The binder covered a short helix and the neighbouring loops on its target, a pentapeptide repeat-containing protein from Actinomadura. The helix offered a glutamate and several small residues, and the loops added polar groups and a hydrophobic patch of tyrosine, leucine and tryptophan. All structures and outcomes here were computed, and none was measured in an assay.

Target sequence: MDRPEQAAAGSSGIRGRPWEPGAWPLDPEAVAALRGRTAVSTLYALDLDFRGADLTGADFIEAWLSGSDFSGCGLGRCVFWRAHCERANFRGADLARADFVKAFLSGADFAGARMHGVRLGRAECIRTSFAGADLRRADIGDATFIDCDMRNADLRESNVVLTGLGGTDFTNTLVRGMTGSVVGSIVLTDHGVADELEGIRLERWFRRNGADVSVLH

Starting nanobody (VHH), numbered sequentially along the chain: QVQLVESGGGLVQPGGSLRLSCAASGIIGTPLVAGWYRQAPGKQRELVARSVNDGSIYYADSVKGRFTISRDNDKSTVYLQMNSLKPEDTAVYYCNIIAPDESTGEPIKSWGQGTQVTVSS

Modelled complex:
């Protein structure tokens, strides 16, 4: 069950209280999209430029944000539940405690993003980059990461219950204190040579690196 | 595949009017979002008007009161009525639509090829 204050449907919009940006996007079309939001309509903000914005606490539930540029934005505590963020750019964004439960993140770019305490439960990530991202204490239950880039990411103290890891690159990824269970494999690359770890080899790798993670089937 | 065909541009005198049309094909239903942009020589493309299917409408300050965006949902066509035209309205005008793609059902954003509007000085 998701967080209680985020689970309700049919409220008068953003939990019945007004929200406004801390700073508006520089691009007028992104401004227009945000001003056009209503409590009952789907936000359609495809391929828009949100740079310059502080959208902390915004409600993007079920929004269509595919291809949009949020690089460098303030997005702390935003709710992206079931949001479509395919190919969206979140490079260097502040996403502390943002909620991506059930979000569609394939092709999205979180390189260098600050994502500590983020929720990624049931998120779909195919070819998504988290290179260098701060994912400490992330809650990653039942998510899918296929062919993702986790190089130099910080996953310390995260939880990964029943998380799929198909071919995801964990080169230089910090995992100390990580707990939970995963299915599938990771890739470790050394001087251009990839080594795919699965099963008992992957479980040993987690243990050697200070993670308590079981590898299922 | 979504296709947008813009028409209605041309040469007009200051104070004149033009009506731009943007006919959409390859979409399911009607546009979810429709917009008009313009780009004058040497300038960046700017948003002129934006219409959301929930009734929300935005106009750039430079065109408020003179331009009206509207739709004919039966024809999947979006219009821009431009009144009281000024030389500074001279630009290529582009239609932009977000609509569900006919083959996949997913919302996609599409651009027209542009239509020239010239207001003589």
């Amino acid at each position: 069950m998701d967080r209680p204050e985020q689970a309700a449907a049919g409220s008068s919009g953003i939990r019945g209280r007004p929200w406004e940006p801390g700073a508006w996007p520089l691009d007028p079309e992104a401004v227009a999209a945000l001003r056009g939001r209503t409590a009952v309509s789907t936000l359609y903000a495809l391929d828009l430029d949100f740079r310059g914005a502080d959208l902390t606490g915004a409600d993007f539930i079920e929004a269509w944000l595919s291809g949009s540029d949020f690089s460098g934005c303030g997005l702390g505590r935003c709710v992206f539940w079931r949001a479509h963020c395919e190919r969206a750019n979140f490079r260097g964004a502040d996403l502390a405690r943002a909620d991506f439960v059930k979000a569609f993140l394939s092709g999205a770019d979180f390189a260098g993003a600050r994502m500590h305490g983020v929720r990624l439960g049931r998120a779909e990530c195919i070819r998504t980059s988290f290179a260098g991202a701060d994912l400490r204490r992330a809650d990653i239950g039942d998510a899918t990461f296929i062919d993702c880039d986790m190089r130099n990411a910080d996953l310390r103290e995260s939880n990964v219950v029943l998380t799929g890891l198909g071919g995801t690159d964990f080169t230089n990824t910090l995992v100390r204190g990580m707990t939970g269970s995963v299915v599938g494999s990771i890739v470790l690359t050394d001087h251009g040579v990839a080594d795919e770890l699965e099963g008992i080899r992957l479980e040993r790798w987690f243990r050697r690196n200070g993670a308590d993670v079981s590898v299922l089937h | 595949q979504v296709q947008l065909v813009e028409s209605g541009g041309g040469l007009v005198q200051p104070g004149g009017s033009l009506r731009l049309s943007c006919a959409a094909s390859g979409i399911i239903g009607t546009p979810l979002v429709a917009g008009w942009y313009r780009q004058a020589p040497g300038k960046q493309r700017e948003l002129v008007a934006r219409s959301v299917n929930d009734g929300s409408i935005y106009y750039a300050d430079s065109v408020k009161g003179r331009f009206t965006i509207s739709r004919d949902n039966d024809k999947s066509t979006v219009y821009l009525q431009m009144n009281s035209l000024k030389p500074e309205d001279t630009a290529v005008y582009y239609c932009n639509i977000i609509a569900p793609d006919e083959s996949t059902g997913e919302p996609i954003k599409s651009w027209g090829q542009g239509t020239q509007v010239t207001v003589s000085s």

The nanobody's L32 in CDR1 and I98 and P107 in CDR3 covered the patch, target Y44, L46 and W64. CDR2 lay along the helix, while framework Y37 and L47 joined CDR3's K109 around target E29. Each candidate was made from the template, the best design up to that point.

The first candidate, I98D+P107D, was far less likely to bind, by the model. I98 had rested on target L46 and P107 on target Y44 and W64, and with the aspartates no reliable pose emerged. Burying charges against this hydrophobic patch was probably costly.

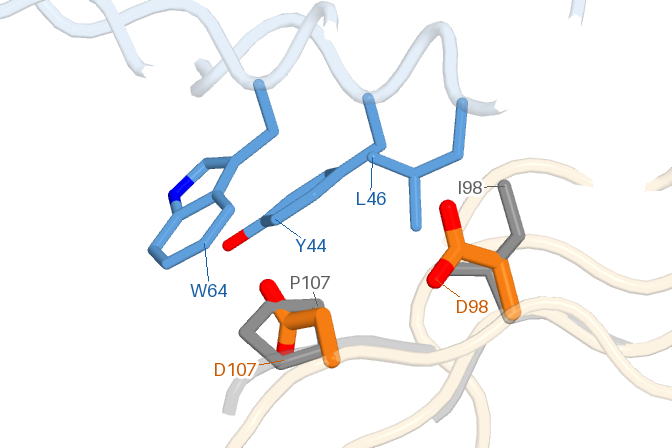
I98D+P107D overlaid on the template's pose near target Y44, L46 and W64, with old side chains gray, new ones orange and target residues blue. Only one of the repeated predictions is pictured each time, with dashes for its possible hydrogen bonds; the text goes by what most predictions agree on, which may be fewer bonds.

With R50D+S56N in CDR2, computed binding went down sharply. R50 had touched target A33 and hydrogen-bonded to the backbone of target Y44, while S56 had bonded to that of target G36. The candidate could not be placed with confidence.

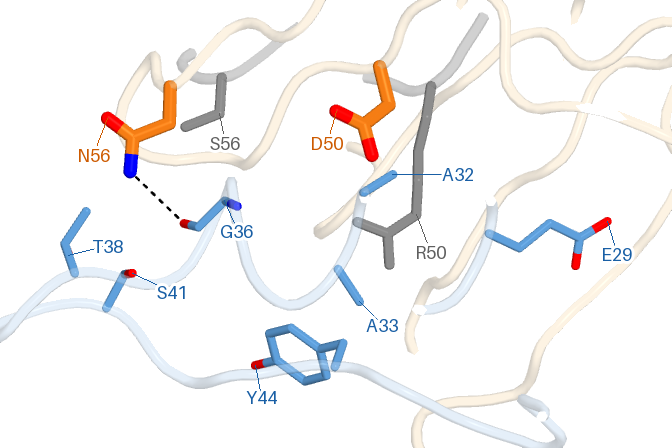
R50D+S56N beside target E29, A33, G36 and Y44.

At the same positions, R50L+S56E left computed binding about level, and the template was kept. L50 packed against target A32 and E56 against target G36, although both positions lost their hydrogen bonds, as did the binder's D54. Arginine and serine were thus replaceable, suggesting that the previous pair had introduced something unsuitable, perhaps an acid near target E29.

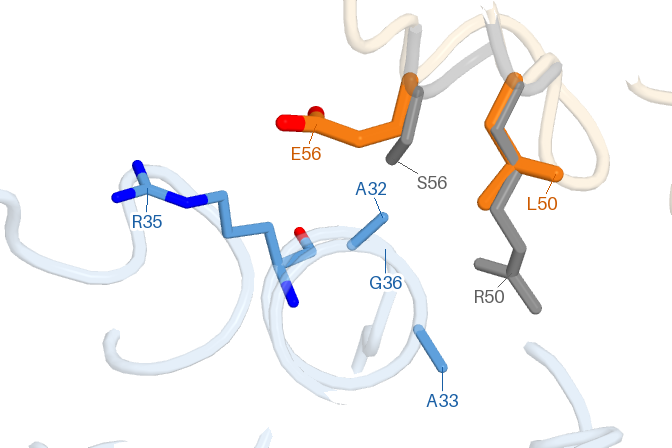
R50L+S56E near target A32, A33 and G36, with the template overlaid on the new pose.

N53H was predicted to leave the complex about as stable as before and was not adopted. Neither side chain at this CDR2 position kept steady contact with the target.

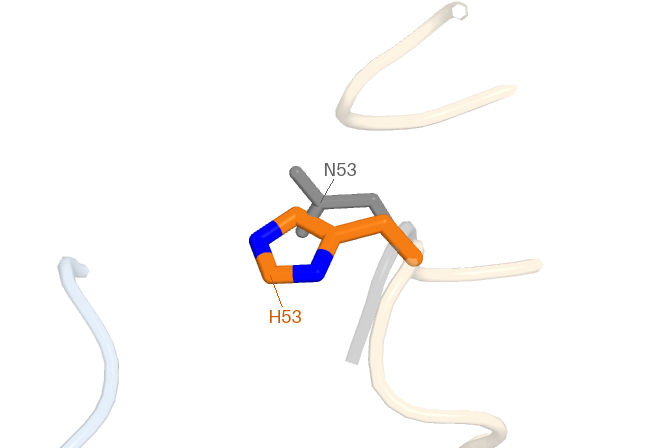
N53H, with no target residue near enough to draw.

Computed binding went up greatly with D54N+D101N, which became the template. In CDR2, N54 kept the aspartate's contacts with target S41 and added a hydrogen bond to the backbone of target G36; an amide can donate to a carbonyl, whereas a carboxylate cannot. The binder's V33 also settled against target Y44, and its E106 against target W64. Position 101 in CDR3 had no steady contact either way, making D54N the likelier cause, though neither mutation was tested alone.

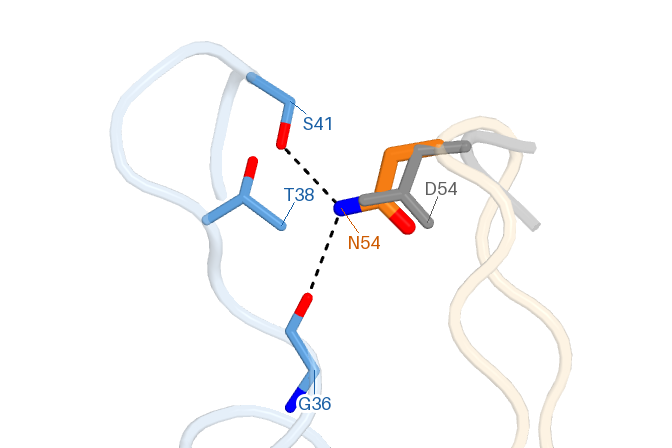
D54N beside target G36, T38 and S41.

L32F+P107T was predicted to destabilize the complex severely. Both original residues had leaned on target Y44, with P107 also meeting target W64, and no dependable pose remained. Crowding by phenylalanine or loss of proline's rigid ring could have been responsible.

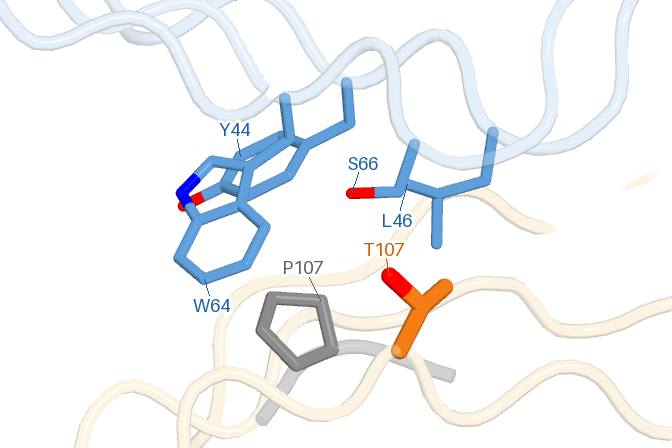
P107T overlaid on the template's pose near target Y44, L46 and W64.

By the model, I98M+P107L was much less likely to bind. The contacts with target Y44, L46 and W64 gave way to an uncertain placement. Both replacements were hydrophobic, so the patch appeared to demand a particular shape as well.

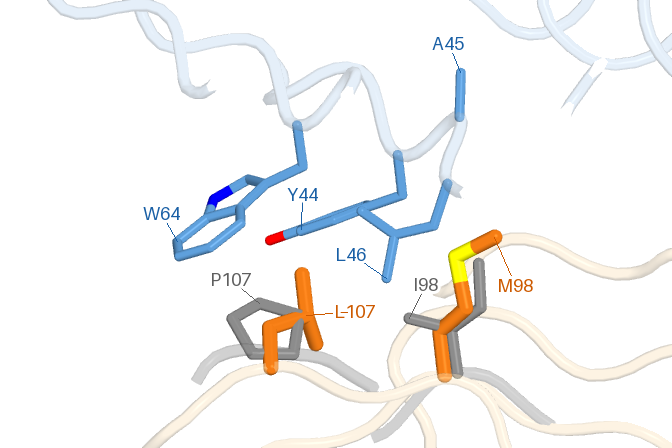
I98M+P107L beside target Y44, L46 and W64.

V52P was predicted to stabilize the complex and was carried forward. Valine had made no steady contact, but proline sat against target G36, where the lack of a side chain allows close approach. N54 traded its contacts with target G36 and S41 for a hydrogen bond from its backbone to target T38. S56 gained a bond between main chains with target G36, and I98 reached target Y44. Proline may have held CDR2 in a shape suited to the helix end.

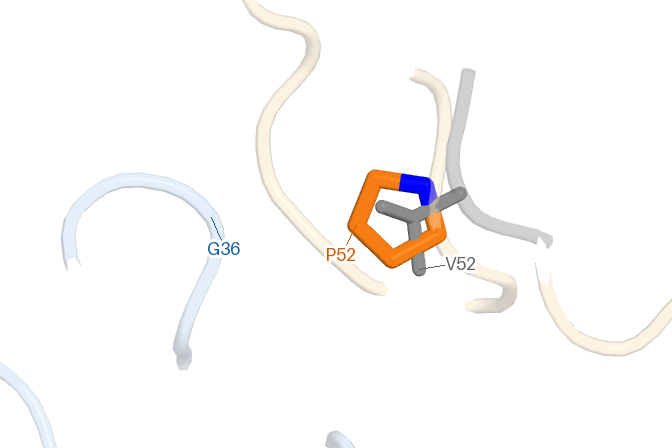
V52P beside target G36.

For L32F+G55Y, computed binding fell steeply. L32 had packed against target Y44, and G55 in CDR2 had just grazed target G36, T38 and S41. No trustworthy pose was found, possibly because one or both rings lacked room.

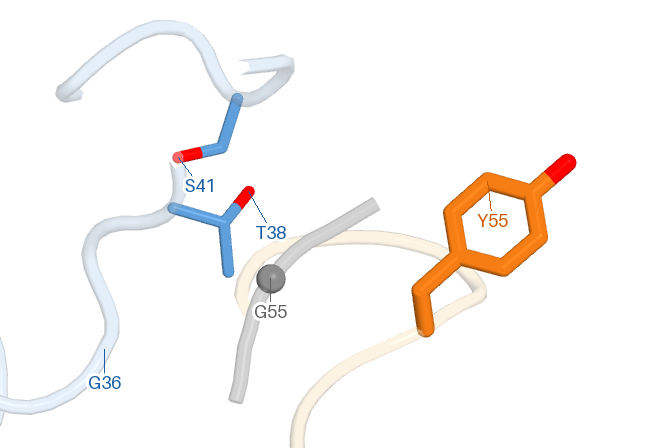
G55Y overlaid on the template's pose near target G36, T38 and S41.

N54D+K109E made binding far less likely, by the model, and left the pose unresolved. N54 had bonded through its backbone to target T38, while K109 had formed a salt bridge with target E29 and a hydrogen bond to the backbone of target L46. Reversing the lysine's charge plausibly brought repulsion, although restoring D54 may have contributed.

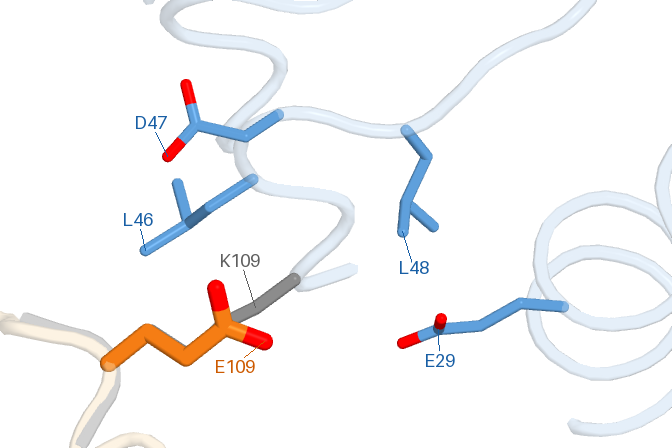
K109E overlaid on the template's pose near target E29, L46, D47 and L48.

The pair V33I+I98R was predicted to destabilize the complex greatly. I33 in CDR1 still touched target Y44, and R98 left that residue, stayed on target L46, bonded to its backbone and formed a salt bridge with target E29. But the binder shifted, and P52, N54 and S56 lost contacts with target G36 and T38. The new interactions apparently could not repay that loss.

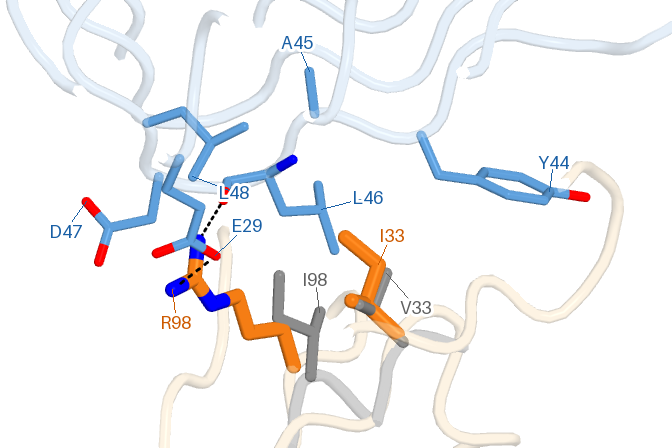
V33I+I98R near target E29, Y44 and L46, with the template overlaid on the new pose.

Computed binding dropped a long way with R50F+G55Y. F50 lay against target E29, A32 and A33 without arginine's bond to target Y44, and Y55 reached target V40. The pose moved, and despite new bonds to the helix, the backbone bonds of N54 and S56 to target T38 and G36 broke again, a likely part of the cost.

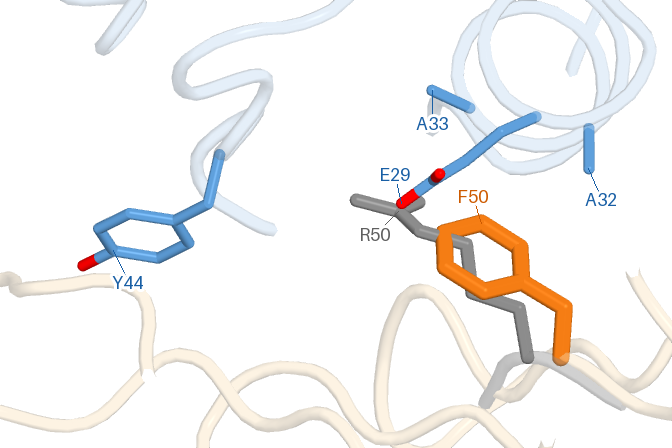
R50F beside target E29, A32, A33 and Y44.

I28T+N53H was more likely to bind, by the model, and became the template. Position 28 in CDR1 had no steady contact before or after, and position 53 still only brushed target S41. Elsewhere, N54 gained contact with target V40 and I98 lost it with target Y44. These contacts did not explain the gain, and N53H alone had been neutral on a different template, so neither mutation could be credited.

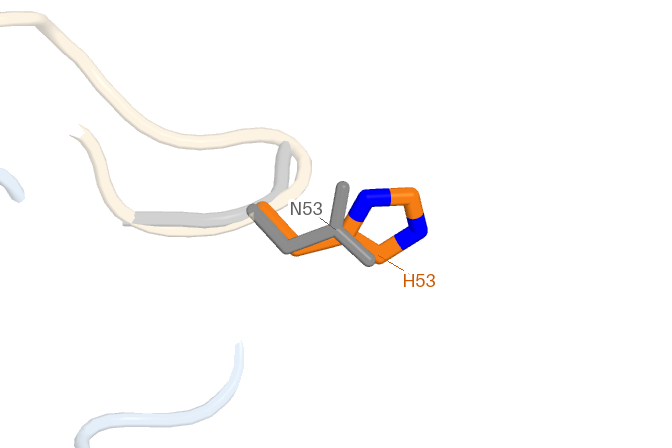
N53H, with no target residue within drawing distance.

P52F sent computed binding far down. Proline had fitted against target G36, whereas phenylalanine yielded no convincing pose. The larger ring probably crowded the helix or let the loop lose its shape.

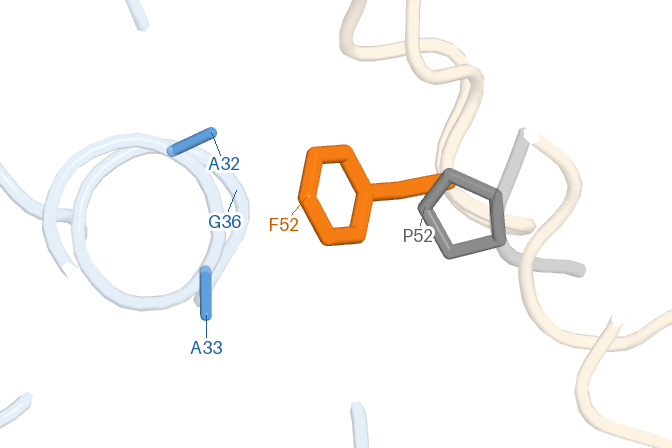
P52F beside target A32, A33 and G36.

A large destabilization was predicted for K109Y. In this template the lysine lay against target L46 and bonded to its backbone, and with tyrosine the placement became uncertain. A flexible, positive side chain seemed better suited to a site near target E29 and D47.

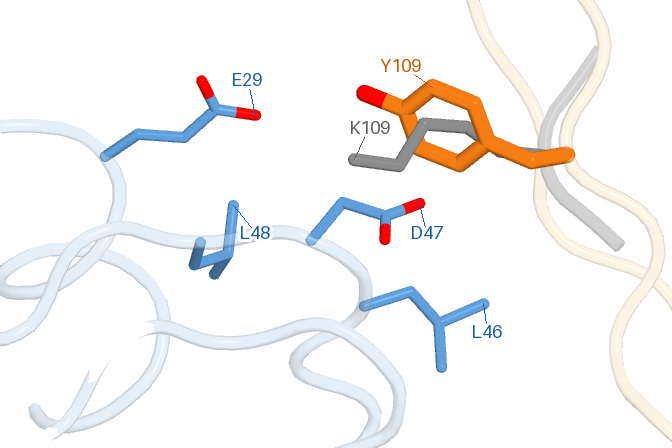
K109Y overlaid on the template's pose near target E29, L46 and D47.

With G55N, the nanobody was much less likely to bind, by the model. Where glycine had hardly met the target, asparagine hydrogen-bonded to target T38 and S41. However, N54 lost its hold on target T38 and V40, and S56 its main-chain bond to target G36. Glycine probably permitted a turn that larger residues disturbed.

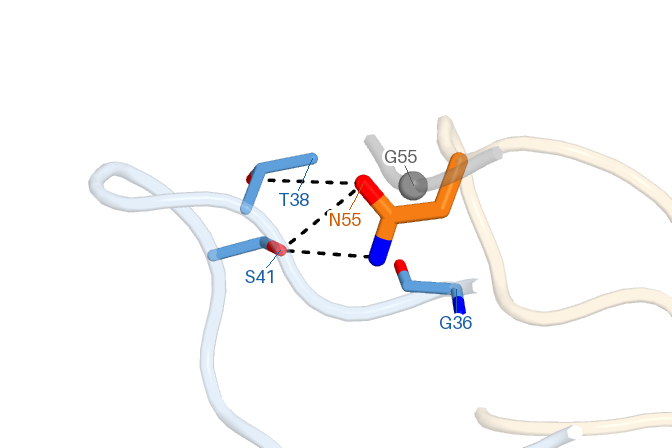
G55N beside target G36, T38 and S41.

Computed binding went down with I98T. Isoleucine had packed against target L46, which the smaller, more polar threonine scarcely reached, and N54 slipped off target V40. Reduced hydrophobic contact was the likely cause.

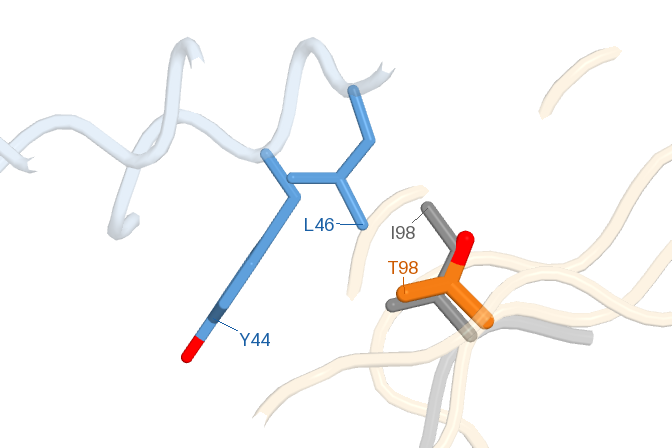
I98T beside target Y44 and L46.

Y58P+E106R was predicted to destabilize the complex strongly. In CDR3, R106 turned a glancing contact with target W64 into packing and formed a salt bridge with target E86, while P58 in CDR2 still met target A32. Yet L47 parted from target E29, and N54 from target T38 and V40. Proline may have distorted its strand, though the two effects were not separated.

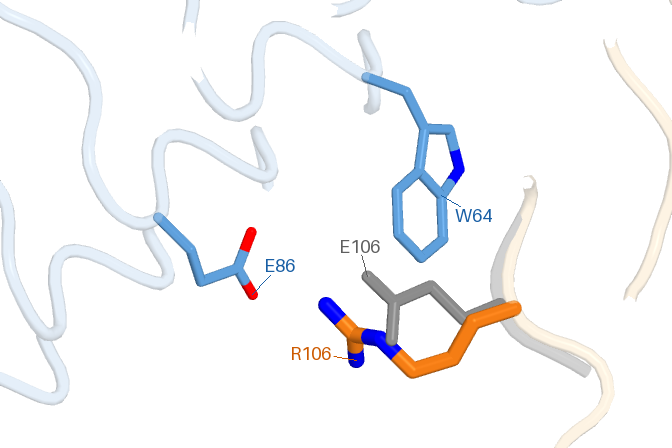
E106R beside target W64 and E86.

The best design overall was I28T+V52P+N53H+D54N+D101N. By the model, it was far more likely to bind than the starting nanobody, and its interface was predicted with confidence.

Final sequence: QVQLVESGGGLVQPGGSLRLSCAASGITGTPLVAGWYRQAPGKQRELVARSPHNGSIYYADSVKGRFTISRDNDKSTVYLQMNSLKPEDTAVYYCNIIAPNESTGEPIKSWGQGTQVTVSS

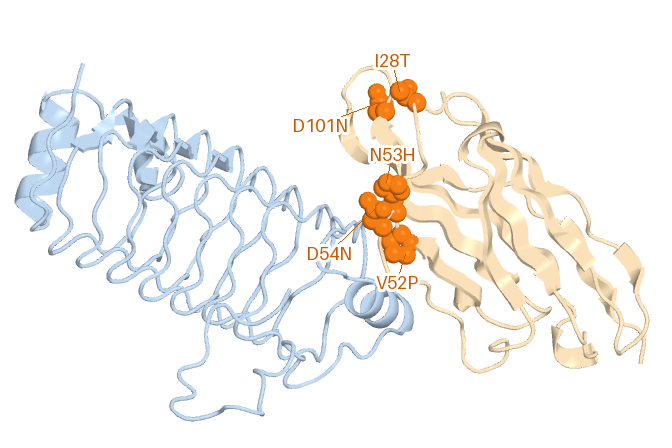
The final complex, with the target pale blue, the binder pale orange and side chains that differ from the start as orange spheres.

Against target G36, T38 and V40, the predictions favored a close-fitting CDR2, with proline at 52, neutral asparagine at 54, glycine at 55 and intact backbone hydrogen bonds from 54 and 56. Over target Y44, L46 and W64, they favored the binder's original nonpolar L32, V33, I98 and P107, with lysine at 109 reaching the backbone of target L46. The binder's Y37 and L47, never varied, met target E29, while R50 and Y58 covered the helix alanines; leucine at 50 was tolerated together with glutamate at 56.

The predictions went against candidates with charged, polar or reshaped side chains at 98 and 107, aromatic rings at 32, 52 or 55, or a replacement for K109. New salt bridges and hydrogen bonds did not raise computed binding in any candidate that also lost CDR2's backbone bonds to the target.